Sequential substitutions in an antibody Fv against a reactive intermediate/imine deaminase

The target was a reactive intermediate/imine deaminase from Actinomycetes, and the binder was an antibody Fv.

Target sequence: MWFPVPDHQRQEPSVIERIHPPEFAQPAVPLSHGVRAGGFLFVSGQTATDDEGGIYVGDFEREVRGALDNVEAVLRAGGASVEQVVRVGAYLSNATLFAPFNAIYAQRFGAAPPARTTVVVDFGHANVRVELDAVAFLG

Starting design, heavy and light chains: VH: EVQLQQSGAELVKPGASVKLSCKASGYTSTNQKFYWVKQRPGQGPEWIGEILLGNGITKFNEKFKSKATLTVDKSSSTAYIQLSSLTSEDSAVYYCSSSVVTEFSFRSRTYWGQGTTLTVSS VL: DVVMTQTPKFLLVSAGDRVTITCKASQSAGYRVAWYQQKPGQSPKLLIYYAEDRYTGVPDRFTGSGYGTDFTFTISAVQAEDLAVYFCQQRSKLPRTFGGGTKLEIK

Backbone model:
Amino acid sequence: MWFPVPDHQRQEPSVIERIHPPEFAQPAVPLSHGVRAGGFLFVSGQTATDDEGGIYVGDFEREVRGALDNVEAVLRAGGASVEQVVRVGAYLSNATLFAPFNAIYAQRFGAAPPARTTVVVDFGHANVRVELDAVAFLG
Amino acid sequence: EVQLQQSGAELVKPGASVKLSCKASGYTSTNQKFYWVKQRPGQGPEWIGEILLGNGITKFNEKFKSKATLTVDKSSSTAYIQLSSLTSEDSAVYYCSSSVVTEFSFRSRTYWGQGTTLTVSS
Amino acid sequence: DVVMTQTPKFLLVSAGDRVTITCKASQSAGYRVAWYQQKPGQSPKLLIYYAEDRYTGVPDRFTGSGYGTDFTFTISAVQAEDLAVYFCQQRSKLPRTFGGGTKLEIK
């Protein structure tokens, strides 16, 4: 008497969930603010923006805090906390911004810093000086 | 350069419904949002909700979710608020406001209509 | 809802005086706080957004500051034309709540 063994022991549904914080403006370009898949939350590059999606033009310290706040808003909407962030991409318009960026960044990520890449780039808008992306591990 | 023209004052009986309008003129775009704000005399404004011109997506203050219905007419760049089951508590000035991020600067601009006075009287 | 507690409710000042109005948010609003002026019989006018940025055409005597929960609006030297009600608004979370307002009168 022959009896086949069940082969369906998968616990991992193939679910891709697109995350959009309710307070954010609709994206004007083809991106999602966050994507949750495979136990990770991917946070798209965030710049400092007002509640209408307008680009901030002013003090760099405020720009860094604004970009970090937007990353945290996407984390929150995706069910993650700052402590769950395992990777940060940091993009700066100028190398002289490295030290003042780190001073503000450390206030949010200094205790358990994620893996990070920091590079100098040109942005599509002359007034943008910092952009941040992130990956969080949801467990 | 964008101007918001709201419909005229309304005097209505309790229990009725009313529909107020807000027409945008001048340069407009599909990513323009319309906001509605209620203000009773001597009080600060209350945000009712917003609607996106391009696709009609709405966001509401839960306090107003059963009271107000927001719509847009994309071809005329006009936003509407319908208020139902009116009571004296609905007597107020209703403002529309609109904001858009400009295509060249990516900076937001905000405009306000002149307001519409709604009086609900028995 | 984020409650915006605005103080004071009333100010009576002389022309040239410095005015300070505060708003405290019940939850962090980051920088997403605006300040409005509403003159009698008029719609609100945006003066300050993103906590500290003057809207186009707003005179230098109007300033804003703050981050998180504590926000301040200042008129450095009040002019007679500044007679109005002033209020804050948080724009960080929905619904976008307003403070109760500050009526400014000039002696």

All structures and binding effects described here were computed by a model, not measured in a laboratory. Residues are numbered sequentially along each chain.

The first round made the substitution R32->E in CDR-L1 of the light chain, with the starting design as the working design. Light R32 hydrogen-bonded through its side chain to the backbone of target T49 and D50, packed against D50 and D51, and hydrogen-bonded to N70. The variant was predicted to bind much worse, and R32 was kept. No reliable placement was obtained for E32, so its contacts are unknown. A likely reason is charge: a negative side chain would have faced the acidic D50 and D51 where a positive one had been.

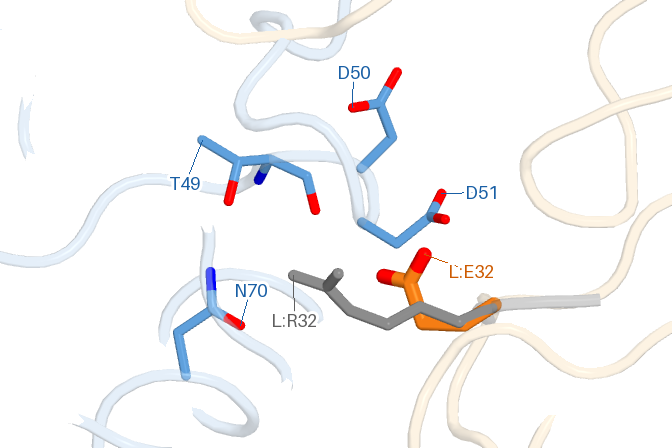
Light R32->E laid onto the earlier design's pose, with the old side chain in gray, the new one in orange and target residues T49, D50, D51 and N70 in blue. These views use one predicted model apiece and draw its polar contacts as dashes; the description keeps to bonds found in a majority of the models.

The second round turned to CDR-L3 of the light chain, with the substitution R91->E. Light R91 packed against target D51 and formed a salt bridge with it. This variant too was predicted to bind much worse than the working design, which stayed unchanged. The model gave no dependable pose for E91. The reversal of charge probably replaced attraction to D51 with repulsion.

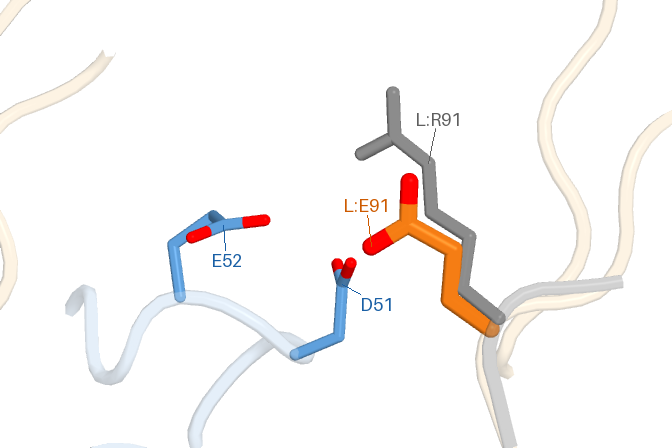
Light R91->E laid onto the earlier design's pose, with target residues D51 and E52.

In the third round the substitution was light Y31->E, again in CDR-L1. The tyrosine packed against target R62 and R65. Predicted binding was about the same, and the working design kept Y31. The new glutamate packed against R62 and formed salt bridges with both arginines. Nearby, light R32 gained a salt bridge with D51 but no longer packed against D50, light R96 lost its salt bridge with D51, and heavy L52 came to pack against Q26. The new ionic contacts may have been offset by the tyrosine packing and the other contacts that were lost.

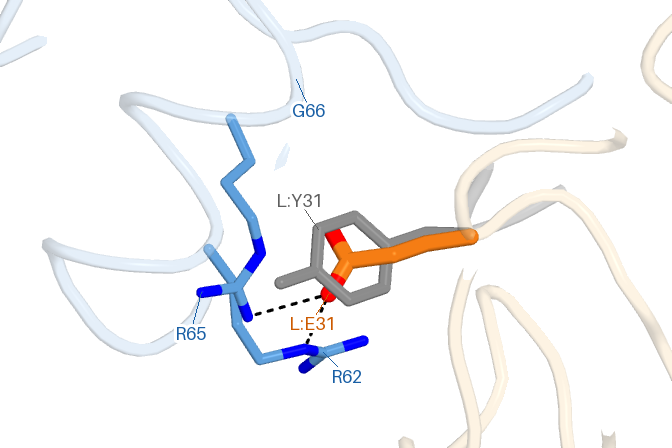
Light Y31->E, with target residues R62, R65 and G66.

The fourth round combined two substitutions, heavy K59->W in CDR-H2 and light R91->Y in CDR-L3. The side chain of heavy K59 hydrogen-bonded to the backbone of target P22 and F24, while light R91 made the D51 contacts already described. The pair was predicted to bind much worse, so neither change was carried forward. Neither new residue could be placed with confidence. Both substitutions removed a positive charge, and tyrosine cannot form the salt bridge to D51, but the round does not show how much each change contributed.

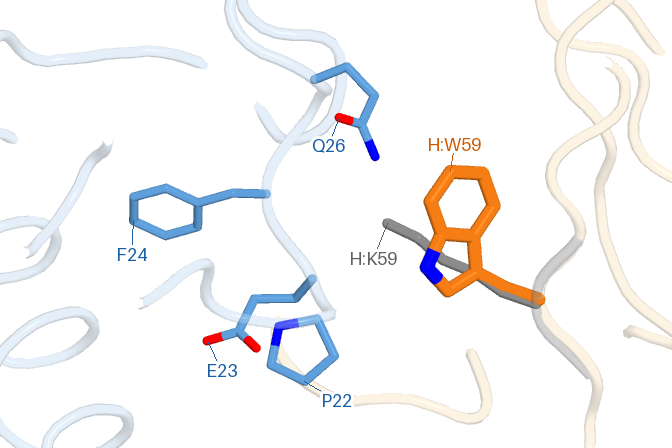
Heavy K59->W laid onto the earlier design's pose, with target residues P22, E23, F24 and Q26.

The fifth round returned to light R32, this time with the substitution R32->V. The arginine's contacts were those of the first round: the T49 and D50 backbone, the D50 and D51 side of the loop, and N70. Predicted binding was again much worse, and the working design retained R32. No trustworthy pose was available for V32. Valine is uncharged and cannot hydrogen-bond through its side chain, so losing the arginine's polar contacts, even without introducing a negative charge, may have been enough to cause the drop.

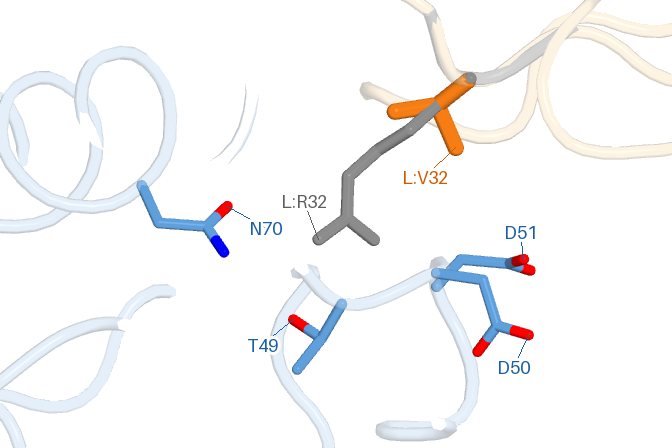
Light R32->V laid onto the earlier design's pose, with target residues T49, D50, D51 and N70.

The sixth round paired heavy S108->R in CDR-H3 with light D53->A in CDR-L2. Heavy S108 hydrogen-bonded to target D50 and packed against E52; light D53 formed a salt bridge with R62. The double variant was predicted to bind about as well as the working design, which was left as it was. Heavy R108 formed a salt bridge with D50 and still packed against E52, whereas light A53 had no steady contact with the target. Heavy S99 also lost its hydrogen bond to E52, and contacts of the light chain arginines shifted. A salt bridge gained at one position and another lost elsewhere might have balanced, though the two effects cannot be separated.

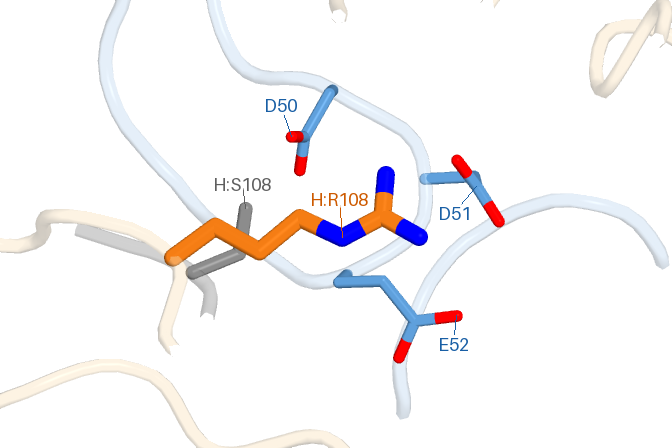
Heavy S108->R, with target residues D50, D51 and E52.

The seventh round tested a smaller change at the same heavy position, S108->T. The serine's contacts were the hydrogen bond to D50 and the packing against E52. This variant was predicted to bind better, and T108 entered the working design. Threonine kept both contacts. Two others disappeared: the light R32 hydrogen bond to the D50 backbone and the light D53 salt bridge with R62. The contact list therefore does not explain the gain; threonine's extra methyl group, added while the hydroxyl was kept, is one possible source.

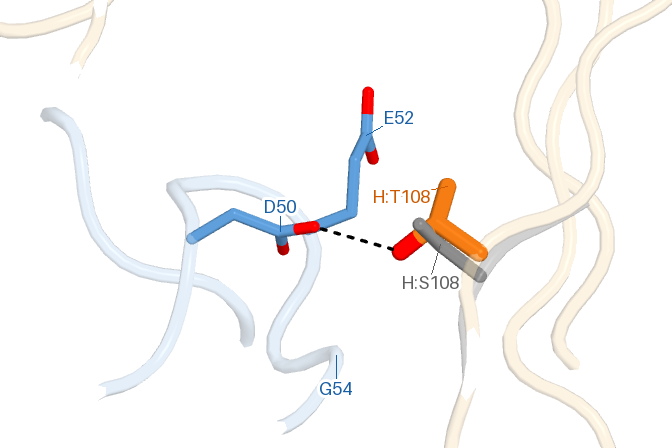
Heavy S108->T, with target residues D50, E52 and G54.

The eighth round made the substitution S105->P in CDR-H3 of the heavy chain. Heavy S105 sat at the edge of the interface, making only slight contact with target H125. Predicted binding was essentially unchanged, and S105 was retained. The proline touched N127 just as lightly, and light D53 regained its salt bridge with R62. With so little contact before or after, a small effect is unsurprising.

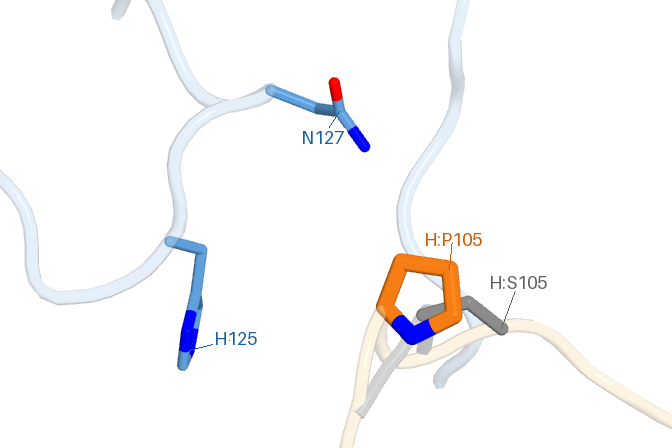
Heavy S105->P, with target residues H125 and N127.

The ninth round replaced a lysine in CDR-H1 with an aromatic residue, heavy K33->W. Heavy K33 formed a salt bridge with target E52. The variant was predicted to bind worse than the working design, which kept the lysine. W33 made no steady contact with the target, and a regained salt bridge between light D53 and R62 did not make up for it. The simplest inference is that tryptophan, having no positive charge, could not replace the lysine's attraction to E52.

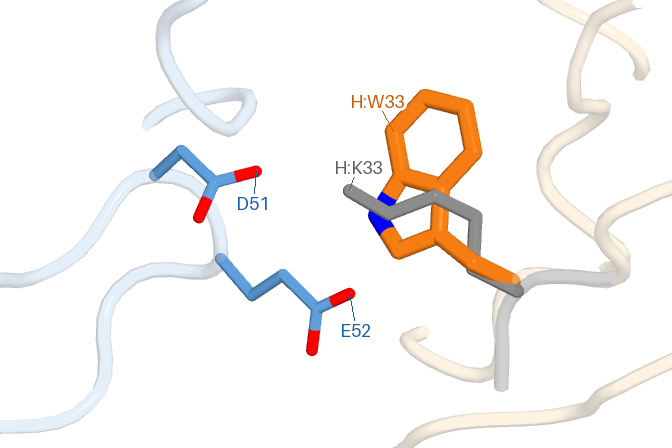
Heavy K33->W, with target residues D51 and E52.

The tenth round joined two light chain substitutions, Y31->V and R91->Y. Light Y31 packed against target R62 and R65, and light R91, in the working design of this stage, formed salt bridges with both D51 and E52. Together the changes were predicted to bind much worse, and both were dropped. Neither V31 nor Y91 was placed reliably. Loss of the charge at position 91 is a plausible cause, but valine at position 31 was not tested alone.

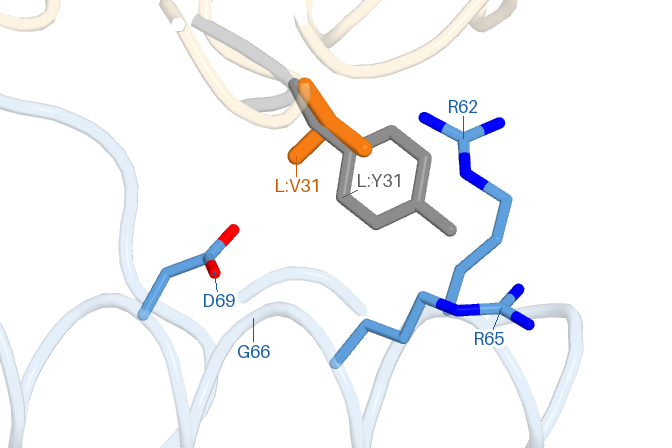
Light Y31->V laid onto the earlier design's pose, with target residues R62, R65, G66 and D69.

The eleventh round exchanged one aliphatic residue for another in CDR-L3, light L94->I. The leucine packed against target P22. The variant was predicted to bind about equally well, and the working design kept L94. Isoleucine made only light contact with P22 and E23. The two side chains are similar in size and both nonpolar, which fits the small effect.

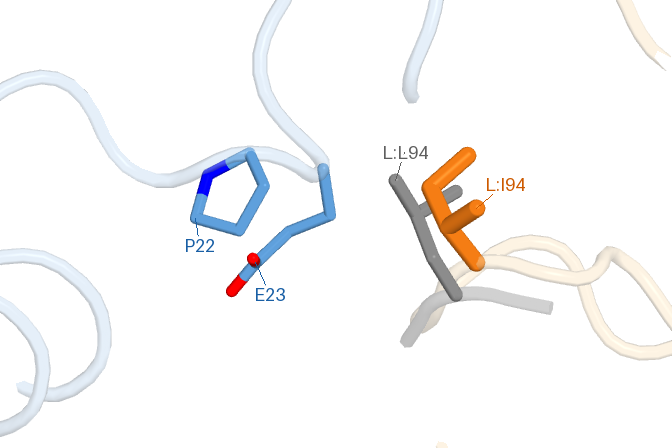
Light L94->I, with target residues P22 and E23.

The twelfth round combined heavy F106->R in CDR-H3 with light R32->K in CDR-L1. Heavy F106 paired backbone to backbone with target I55 and packed against I55 and H125. Light R32 hydrogen-bonded to the T49 backbone and to N70 and packed against D51. The pair was predicted to bind better, and both substitutions were carried forward. Heavy R106 preserved all of the phenylalanine's contacts. Light K32 kept only the hydrogen bond to N70, while the side chain of light R96 gained one to the E23 backbone. These contacts do not clearly account for the improvement, nor do they show which substitution was responsible; lysine did at least preserve the positive charge at position 32.

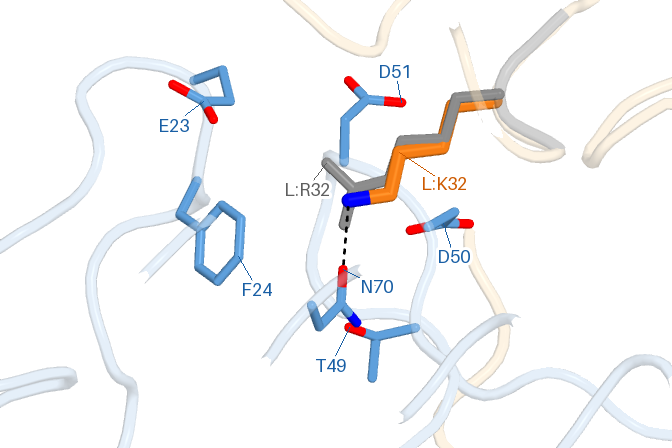
Light R32->K, with target residues E23, F24, T49, D50, D51 and N70.

The thirteenth round made the substitution S99->V in heavy CDR-H3. Heavy S99 both hydrogen-bonded to target E52 and packed against it. The variant was predicted to bind worse, and the serine stayed. V99 still packed against E52 but made no hydrogen bond. Light R96 gained a salt bridge with E52 but lost its contact with the E23 backbone and its packing against D51, and heavy R107 no longer packed against V57. The missing hydroxyl beside an acidic residue is the likeliest reason.

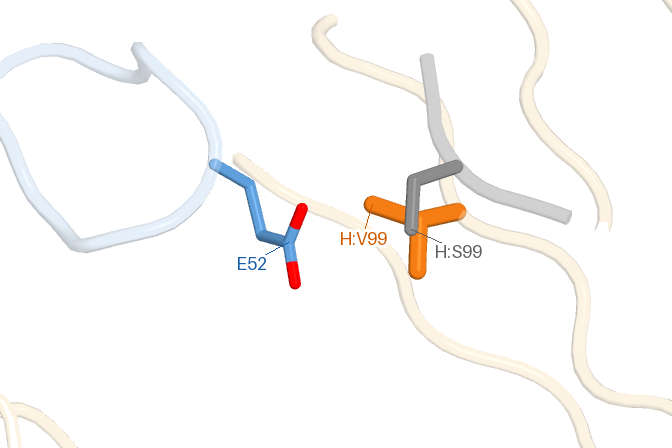
Heavy S99->V, with target residue E52.

The fourteenth round paired heavy V101->Y in CDR-H3 with light Y49->F in the framework. Heavy V101 packed against target E52, G53 and G54, and light Y49 made slight contact with D50. The double variant was predicted to bind worse, and the working design was unchanged. Y101 still packed against the two glycines but not E52, F49 had no steady contact, and the backbone hydrogen bond from heavy F104 to H125 was lost. The larger side chain may have fitted less well, but the separate contributions remain unknown.

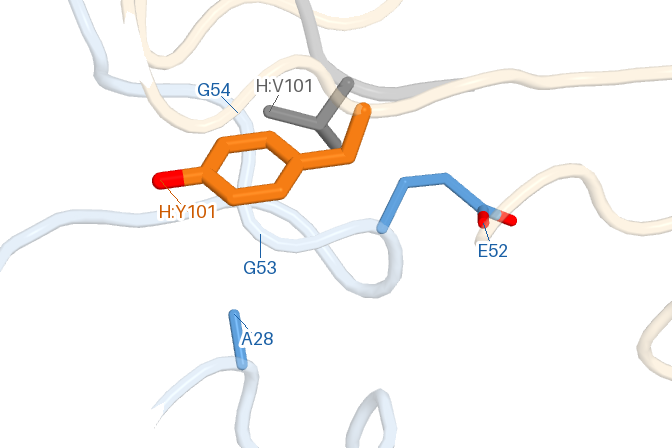
Heavy V101->Y, with target residues A28, E52, G53 and G54.

The best design overall was therefore the starting antibody with heavy S108->T, heavy F106->R and light R32->K. It was predicted to bind much better than the starting design.

Final design, heavy and light chains: VH: EVQLQQSGAELVKPGASVKLSCKASGYTSTNQKFYWVKQRPGQGPEWIGEILLGNGITKFNEKFKSKATLTVDKSSSTAYIQLSSLTSEDSAVYYCSSSVVTEFSRRTRTYWGQGTTLTVSS VL: DVVMTQTPKFLLVSAGDRVTITCKASQSAGYKVAWYQQKPGQSPKLLIYYAEDRYTGVPDRFTGSGYGTDFTFTISAVQAEDLAVYFCQQRSKLPRTFGGGTKLEIK

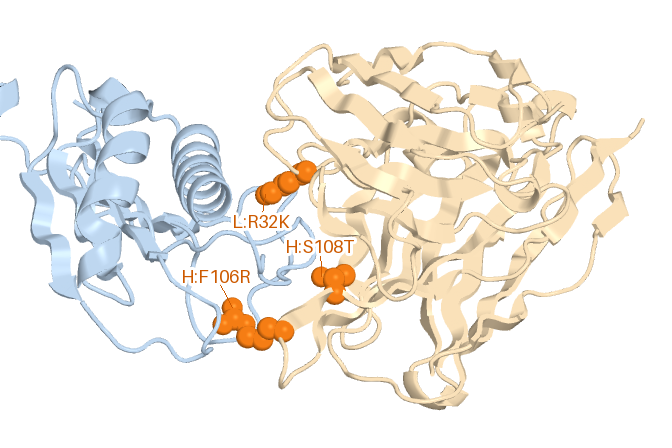
The whole final complex, with the target in pale blue, the binder in pale orange and the side chains that differ from the start as orange spheres.

The predictions favor a binder that meets the acidic loop D50, D51 and E52 with positive and hydrogen-bonding side chains. Light position 32 needs a positive charge: glutamate and valine were each much worse, while lysine was accepted alongside heavy F106->R. Light position 91 favors arginine; glutamate alone was much worse, and tyrosine appeared only in poor double variants. Heavy K33 should keep its charge opposite E52, and heavy S99 its hydroxyl. At heavy position 108, threonine was preferred to serine, while arginine was tested only together with light D53->A. Heavy position 106 accepted arginine, though its own contribution is unresolved.

Light Y31 faces the basic R62 and R65, where glutamate served about as well as tyrosine. Light position 94 accepted either leucine or isoleucine, and heavy position 105 tolerated proline. The main things to avoid are negative or nonpolar side chains facing the acidic loop in place of its positive partners. Replacing heavy K59 or enlarging heavy V101 also looks unpromising, but each was tested only with a second change. Light E52 and Y67 make polar contacts with R62 and with D69 and R108, respectively; neither was varied, so their importance remains an inference from the modelled structure.